Minibinder design against a DUF3253 domain-containing protein from Labrys

Target sequence: MVDKDILEQTALRLITALPVGKTLAPADIAQEIAGKASDQWGPLMQPLRRVAVRLAKEGRLVIYRKGQPADPDDFKGVYRLGPVRMD

Starting binder sequence: SVIERLKEKLKEYLKEEKGYKEVEIEVKAVPTEGGVDLYYIKIIADGRPFSSAQEMPEDADDEDLNLVVREVAKYLQEYFEEEELQ

Modelled complex:
Amino acid sequence: MVDKDILEQTALRLITALPVGKTLAPADIAQEIAGKASDQWGPLMQPLRRVAVRLAKEGRLVIYRKGQPADPDDFKGVYRLGPVRMD
Amino acid sequence: SVIERLKEKLKEYLKEEKGYKEVEIEVKAVPTEGGVDLYYIKIIADGRPFSSAQEMPEDADDEDLNLVVREVAKYLQEYFEEEELQ
């Protein structure tokens, strides 16, 4: 079982390493932790979503749906993650 | 169903956009607590196996499904490329 701290740390590390203007799929984070076998990384997807929601509420990343920031309290679909926007 | 729509779109994309000739796809939902739907996707493309997983709602729209299709295909091609290098 992967610790919530590992999920958080990995998510933030990979987001920081993103090229400007890019977003990160949640599966990229899960694979970074558990490798390429989907029976190993698939179980991380649910807890990762919860961690991503927490981080978005703390203002530490942005959840995107269909290219637009999404409300972390009210989304259900396919999503991506990106850095907090700097205006 | 979202499963059949995903299979149709993914098979079409792999064949039409990525050039695979024979594509077989199975998708299975994993029961979860709290209503989050997780799907395991197994693909055999021209005899080469690949597996992925995706969270999505039962009512995912076409835009969400097209994004899933592109991402799964990207991981599939990266995986096959890695097999050839290792």

The site on the target had two main parts. One was largely helical and included A27, D28, W41, G42, M45, Q46, R49 and R50. The other, mostly loop, comprised R65, K66 and the stretch from K76 to R80, and was rich in positive charge. The 86-residue starting binder laid its strands across target W41, G42, M45 and Q46. Acidic residues in and just before its second helix faced target R65, K66 and R80, while binder Y75, farther along that helix, reached target A27 and D28.

All structures and binding outcomes described here came from computational prediction, and none was measured. Each candidate was made from the running best and compared with it.

1. Y79→F, in the binder's second helix, made little difference to the calculation. The change removed a hydroxyl group and kept the aromatic ring. Neither side chain held a lasting contact with the target, so the hydroxyl apparently had no interface role to lose. The starting design remained the running best.

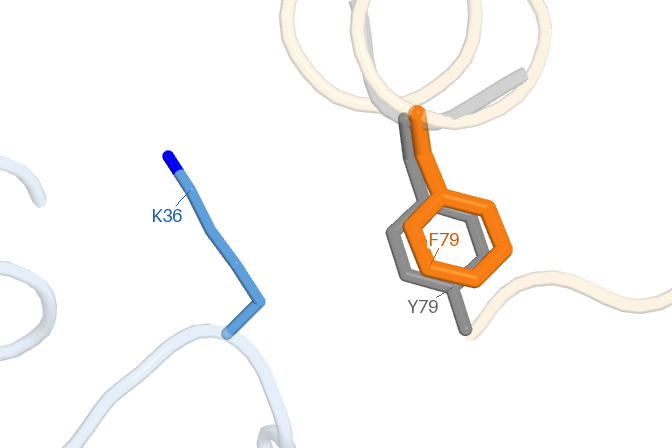
Binder Y79→F near target K36, with the old side chain in gray, the new one in orange and target residues in blue. Only one of the repeated predictions is pictured each time, with dashes for its possible hydrogen bonds; only those that persist from model to model count as bonds in the text.

2. The calculation disfavored S52→N, in the binder's third strand. The serine had only grazed target S38 and W41, whereas the larger asparagine rested against W41. Closer contact was therefore no advantage here. A polar amide may have been awkward to fit beside the tryptophan, though the contacts did not establish the cause. The change was dropped.

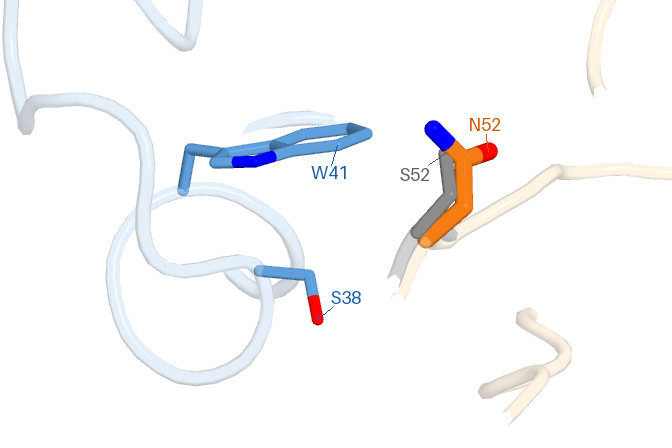
Binder S52→N with target S38 and W41.

3. E55→V in the third strand and D64→V in the second helix were, as a pair, strongly disfavored. Binder E55 had lain against target M45, and D64 had formed a salt bridge with target R65 while touching V78. With the two valines, no reliable binding arrangement was predicted. Valine is short, branched near the backbone and unable to pair with arginine, so lost reach or the lost bridge could have contributed. The effects could not be separated, and neither change was kept.

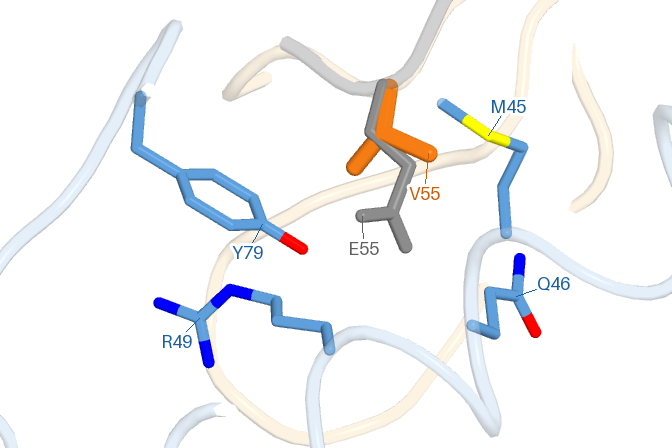
Binder E55→V with target M45, Q46, R49 and Y79.

4. Y75→H, in the second helix, was disfavored by the calculation. The tyrosine had leaned on target A27 and D28 and hydrogen-bonded to both the side chain and the backbone of D28. Histidine retained only the side-chain bond. Elsewhere, binder V68 lost contact with target V78, and binder E71 came close to the like charge of D28. The smaller ring probably could not supply packing and hydrogen bonding together, and tyrosine stayed.

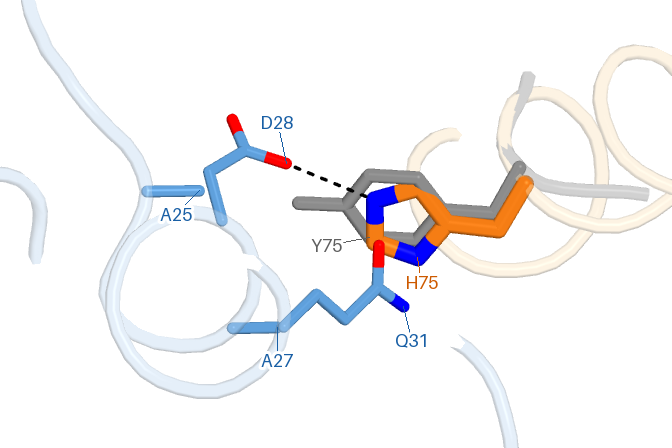
Binder Y75→H with target A25, A27, D28 and Q31.

5. With S52→T, the third strand gained a methyl group, and the calculation disfavored the result. Threonine brushed target S38 and W41 just as serine had, but binder Y75 lost its hydrogen bond to the backbone of target D28. Together with candidate 2, this suggested that extra bulk at position 52 disturbed the way the binder sat. Serine was retained.

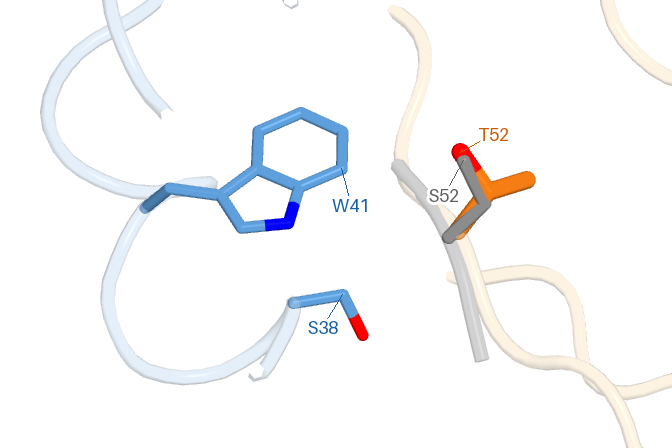
Binder S52→T with target S38 and W41.

6. V36→L, in the second strand, was favored by the calculation. Valine had hardly reached target R49, while the longer leucine settled against it. Arginine has a hydrocarbon stretch below its charged tip, which likely gave the leucine a useful surface to cover. Binder D64 also gained a hydrogen bond to the backbone of target V78. This candidate became the running best.

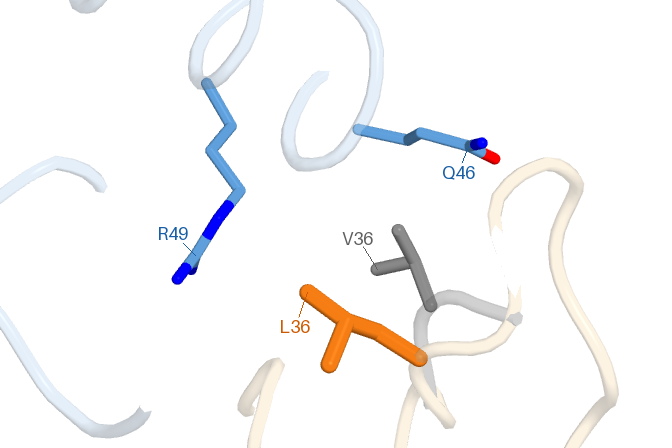
Binder V36→L with target Q46 and R49.

7. The calculation strongly disfavored A53→M, in the third strand. Alanine had sat against target W41, and methionine touched both W41 and G42. Binder S51 gained hydrogen bonds to target S38, and binder L36 met target Q46. However, binder L38 and Y40 lost contact with target G42, and binder E55 left target M45. Glycine lets a partner approach a helix very closely, and the long methionine appeared to wedge that close fit apart. Alanine was kept.

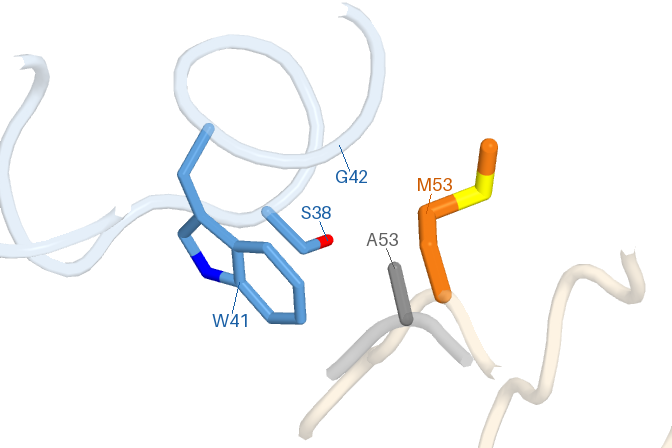
Binder A53→M with target S38, W41 and G42.

8. Combining A53→M with the loop change E58→D was heavily disfavored. Binder E58 had made no persistent contact, whereas D58 formed a salt bridge with target K76. The binder shifted, however, and M53 lay on target G42 instead of W41. Binder S51 bonded to target S38 and S52 moved against W41, but L38 lost both G42 and M45, and Y40 lost G42. Since methionine alone had done similar damage, it was the likely cause, and the new bridge did not compensate. Both changes were discarded.

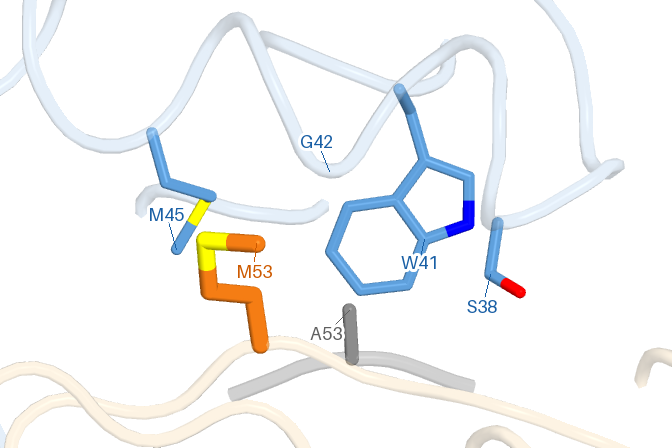
Binder A53→M with target S38, W41, G42 and M45.

9. T32→Q in the first strand and L67→Q in the second helix were together favored by the calculation. Each glutamine kept its predecessor's partner, target Q46 for position 32 and target V78 for position 67, while binder D64 lost its backbone hydrogen bond to V78. Glutamine can pack through its methylene groups and leave its amide in water, which may suit partly exposed positions. The contacts did not explain the gain, and neither change could be credited alone. Both joined L36 in the running best.

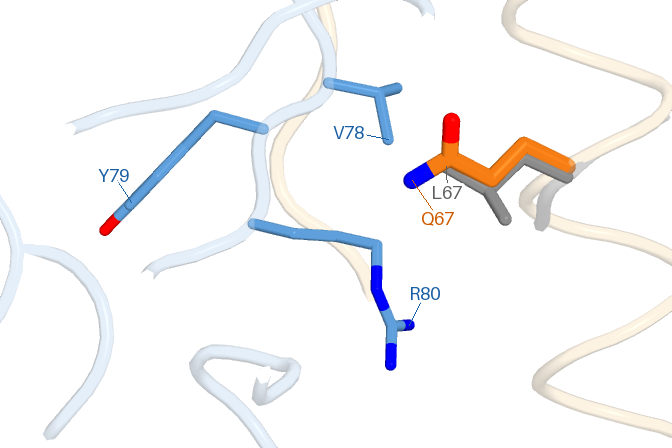
Binder L67→Q with target V78, Y79 and R80.

10. The calculation was indifferent to E33→D in the first strand paired with D64→E in the second helix. Position 33 hydrogen-bonded to target Q46 through its backbone both before and after. Binder E64 preserved the salt bridge to target R65 and the contact with V78, and it added contact with K66 and a hydrogen bond to the V78 backbone. Both changes conserved negative charge, which may be why the pair was tolerated, but the added contacts brought no net gain. The running best was unchanged.

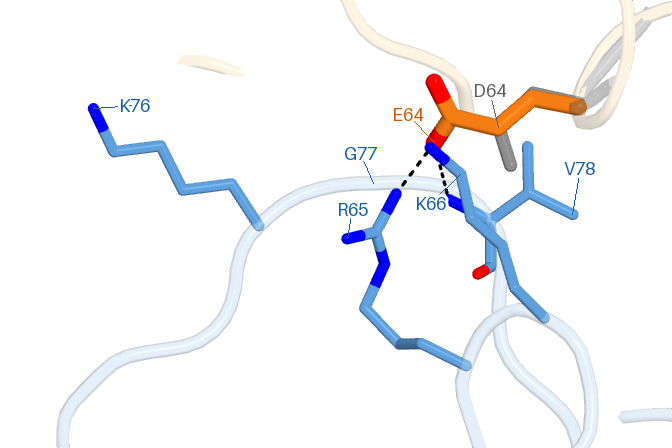
Binder D64→E with target R65, K66, K76, G77 and V78.

11. E55→L, in the third strand, was favored. In the running best, the glutamate had touched target M45 and formed a salt bridge with R49. Leucine gave up that bridge and nestled against both residues. Binder M56 also came onto target V78, while binder Y40 drew away from target G42. Covering the methionine and the arginine's stem with a nonpolar side chain seemed to be worth more than the charge pair. The valine in candidate 3 had been shorter and had come with a second change, so it did not contradict this reading. L55 was carried forward.

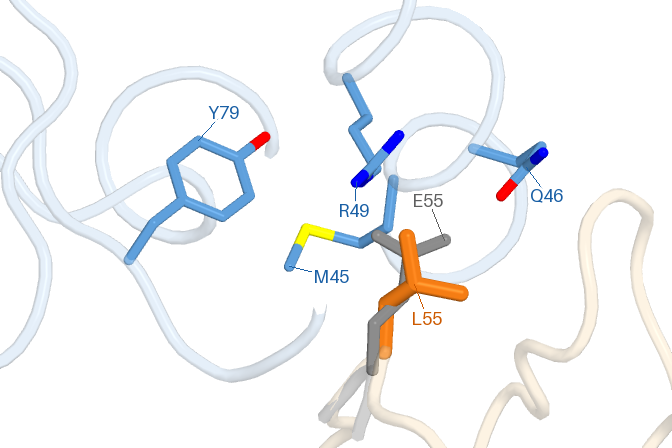
Binder E55→L with target M45, Q46, R49 and Y79.

12. E71→V, in the second helix, was neither favored nor disfavored. The glutamate's salt bridge with target R80 gave way to a glancing contact, and binder Q67 came to rest against R80. Salt bridges exposed to water often contribute little, and the new Q67 contact may have offset any loss. The running best kept E71.

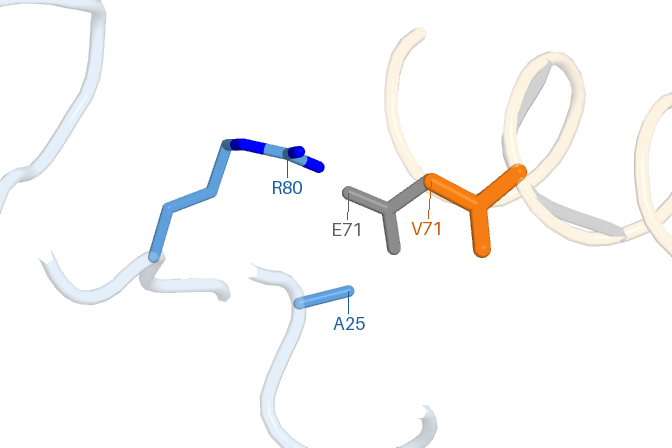
Binder E71→V with target A25 and R80.

13. Two tryptophans, Y40→W in the second strand and D64→W in the second helix, were strongly disfavored by the calculation. Binder Y40 had only skimmed target S38, D39, G42 and P43, while D64 had paired with target R65 and touched V78. The candidate had no dependable predicted placement on the target. Either large ring could have caused crowding. As in candidate 3, the acid at position 64 had been removed, which cast suspicion on that change without isolating it. Neither tryptophan was adopted.

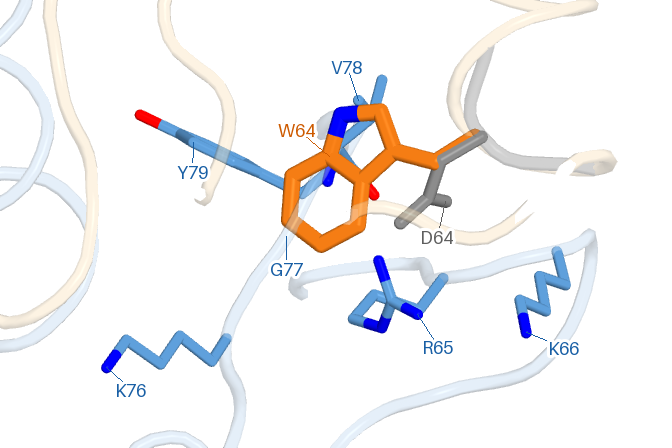
Binder D64→W, with the variant laid onto the earlier design's pose, beside target R65, K66, K76, G77, V78 and Y79.

14. G34→D, in the loop between the first two strands, left the calculated outcome about the same. Glycine had been in faint contact with target K76, and aspartate lightly touched Q46, R50 and K76. Despite the positive charges nearby, it formed no salt bridge, so proximity alone was apparently not enough. The change was not carried forward.

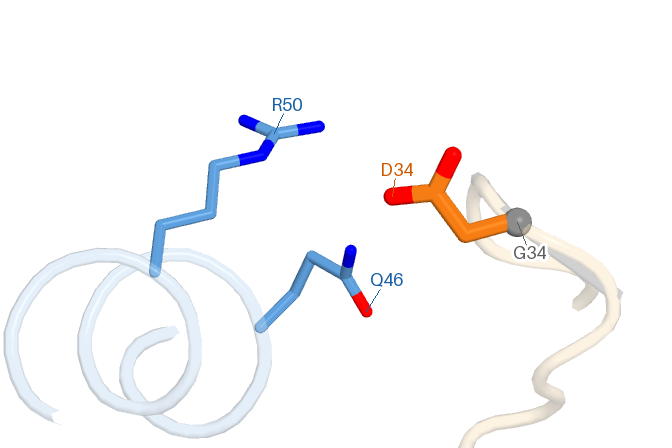
Binder G34→D with target Q46 and R50.

15. The calculation disfavored Y75→L, in the second helix. Leucine cannot hydrogen-bond through its side chain, and it only brushed target A27, D28 and Q31, losing tyrosine's snug fit and its bonds to D28. With the histidine result, this suggested that the position needed both the reach of the ring and its hydroxyl. Y75 remained in the running best.

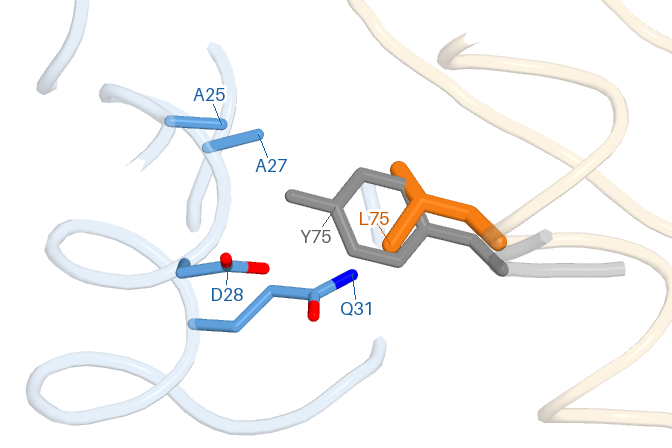
Binder Y75→L with target A25, A27, D28 and Q31.

16. Y40→L, in the second strand, drew no clear preference from the calculation. Tyrosine's light contacts with target S38, D39, G42 and P43 disappeared, and leucine found no stable partner. The backbone of binder G34 gained a hydrogen bond to target K76, while binder Y75 lost its packing against target D28. By this stage, Y40 seemed to contribute little to the interface. The running best stood.

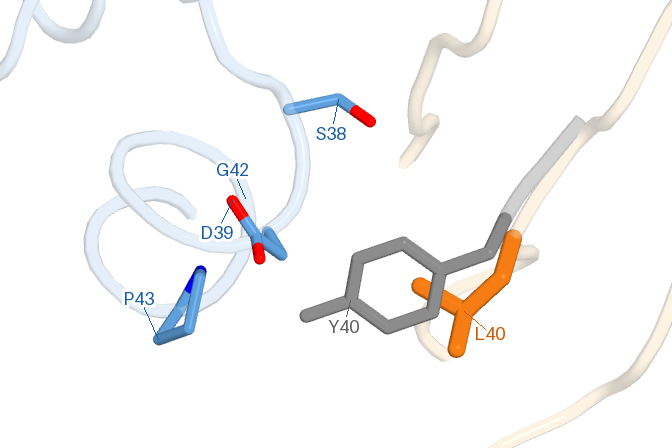
Binder Y40→L with target S38, D39, G42 and P43.

17. For E71→Q, in the second helix, the calculation came out about even. The neutral amide replaced the salt bridge to target R80 with a hydrogen bond. Valine had also been tolerated here, so negative charge at this position appeared to be optional. The change was not adopted.

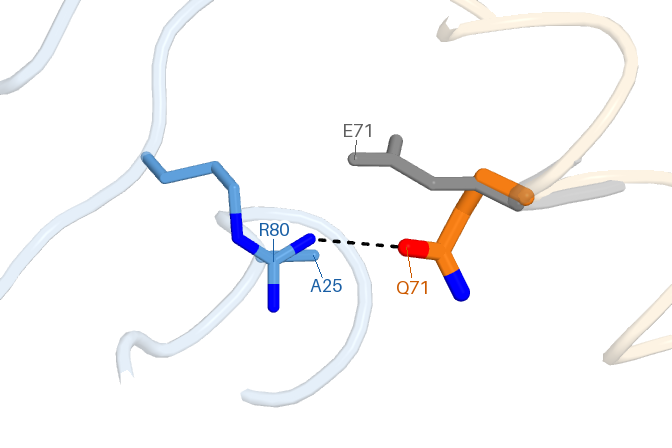
Binder E71→Q with target A25 and R80.

18. G34→Y in the loop and L36→E in the second strand were, taken together, neither favored nor disfavored. Where glycine had just grazed target K76, tyrosine lay against R50, hydrogen-bonded to it and made a backbone hydrogen bond to Q46. Glutamate gave up leucine's packing against target R49 and K76 and bonded to the backbone of G77. Binder D59 gained a salt bridge with target K76, and D64 a bond to the V78 backbone, but M56 lost contact with V78. Gains and losses may have cancelled, and neither change was kept.

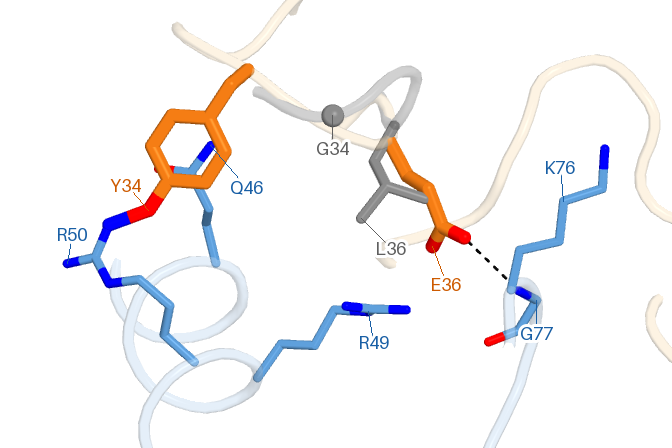
Binder L36→E and G34→Y with target Q46, R49, R50, K76 and G77.

The best design overall was candidate 11, which carried T32→Q, V36→L, E55→L and L67→Q. The calculation strongly favored it over the starting design and predicted its interface with confidence.

Final binder sequence: SVIERLKEKLKEYLKEEKGYKEVEIEVKAVPQEGGLDLYYIKIIADGRPFSSAQLMPEDADDEDLNQVVREVAKYLQEYFEEEELQ

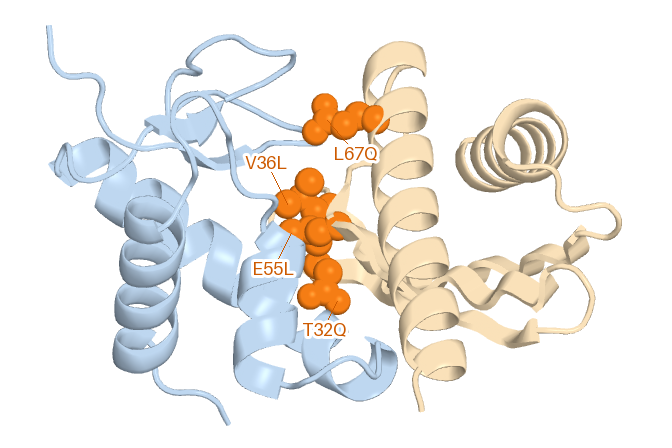
The whole final complex, with the target in pale blue, the binder in pale orange and the side chains that differ from the start as orange spheres.

For this target, the predictions favored nonpolar cover over target G42, M45 and the stem of R49, supplied by binder L36, L38 and L55. Leucine at 36 and at 55 each improved the design as a single change. Beside target W41, small side chains were preferred: serine at binder position 52 and alanine at 53. Against target A27 and D28, tyrosine at 75 was favored over both histidine and leucine. Glutamines at 32 and 67, facing target Q46 and V78, were favored as a pair.

The modelled interface also placed binder M56 and V68 against target V78, P57 against K76 and G77, and E33 in a salt bridge with R50. Binder D61, E63 and D64 paired with target K66 and R65. Keeping an acid at 64 looked prudent, although that position was never changed alone. Positions 34, 40, 71 and 79 tolerated the single changes tried. The predictions argued against adding bulk near target W41 and G42, against replacing binder Y75, and against assuming that an extra contact or salt bridge would mean tighter binding.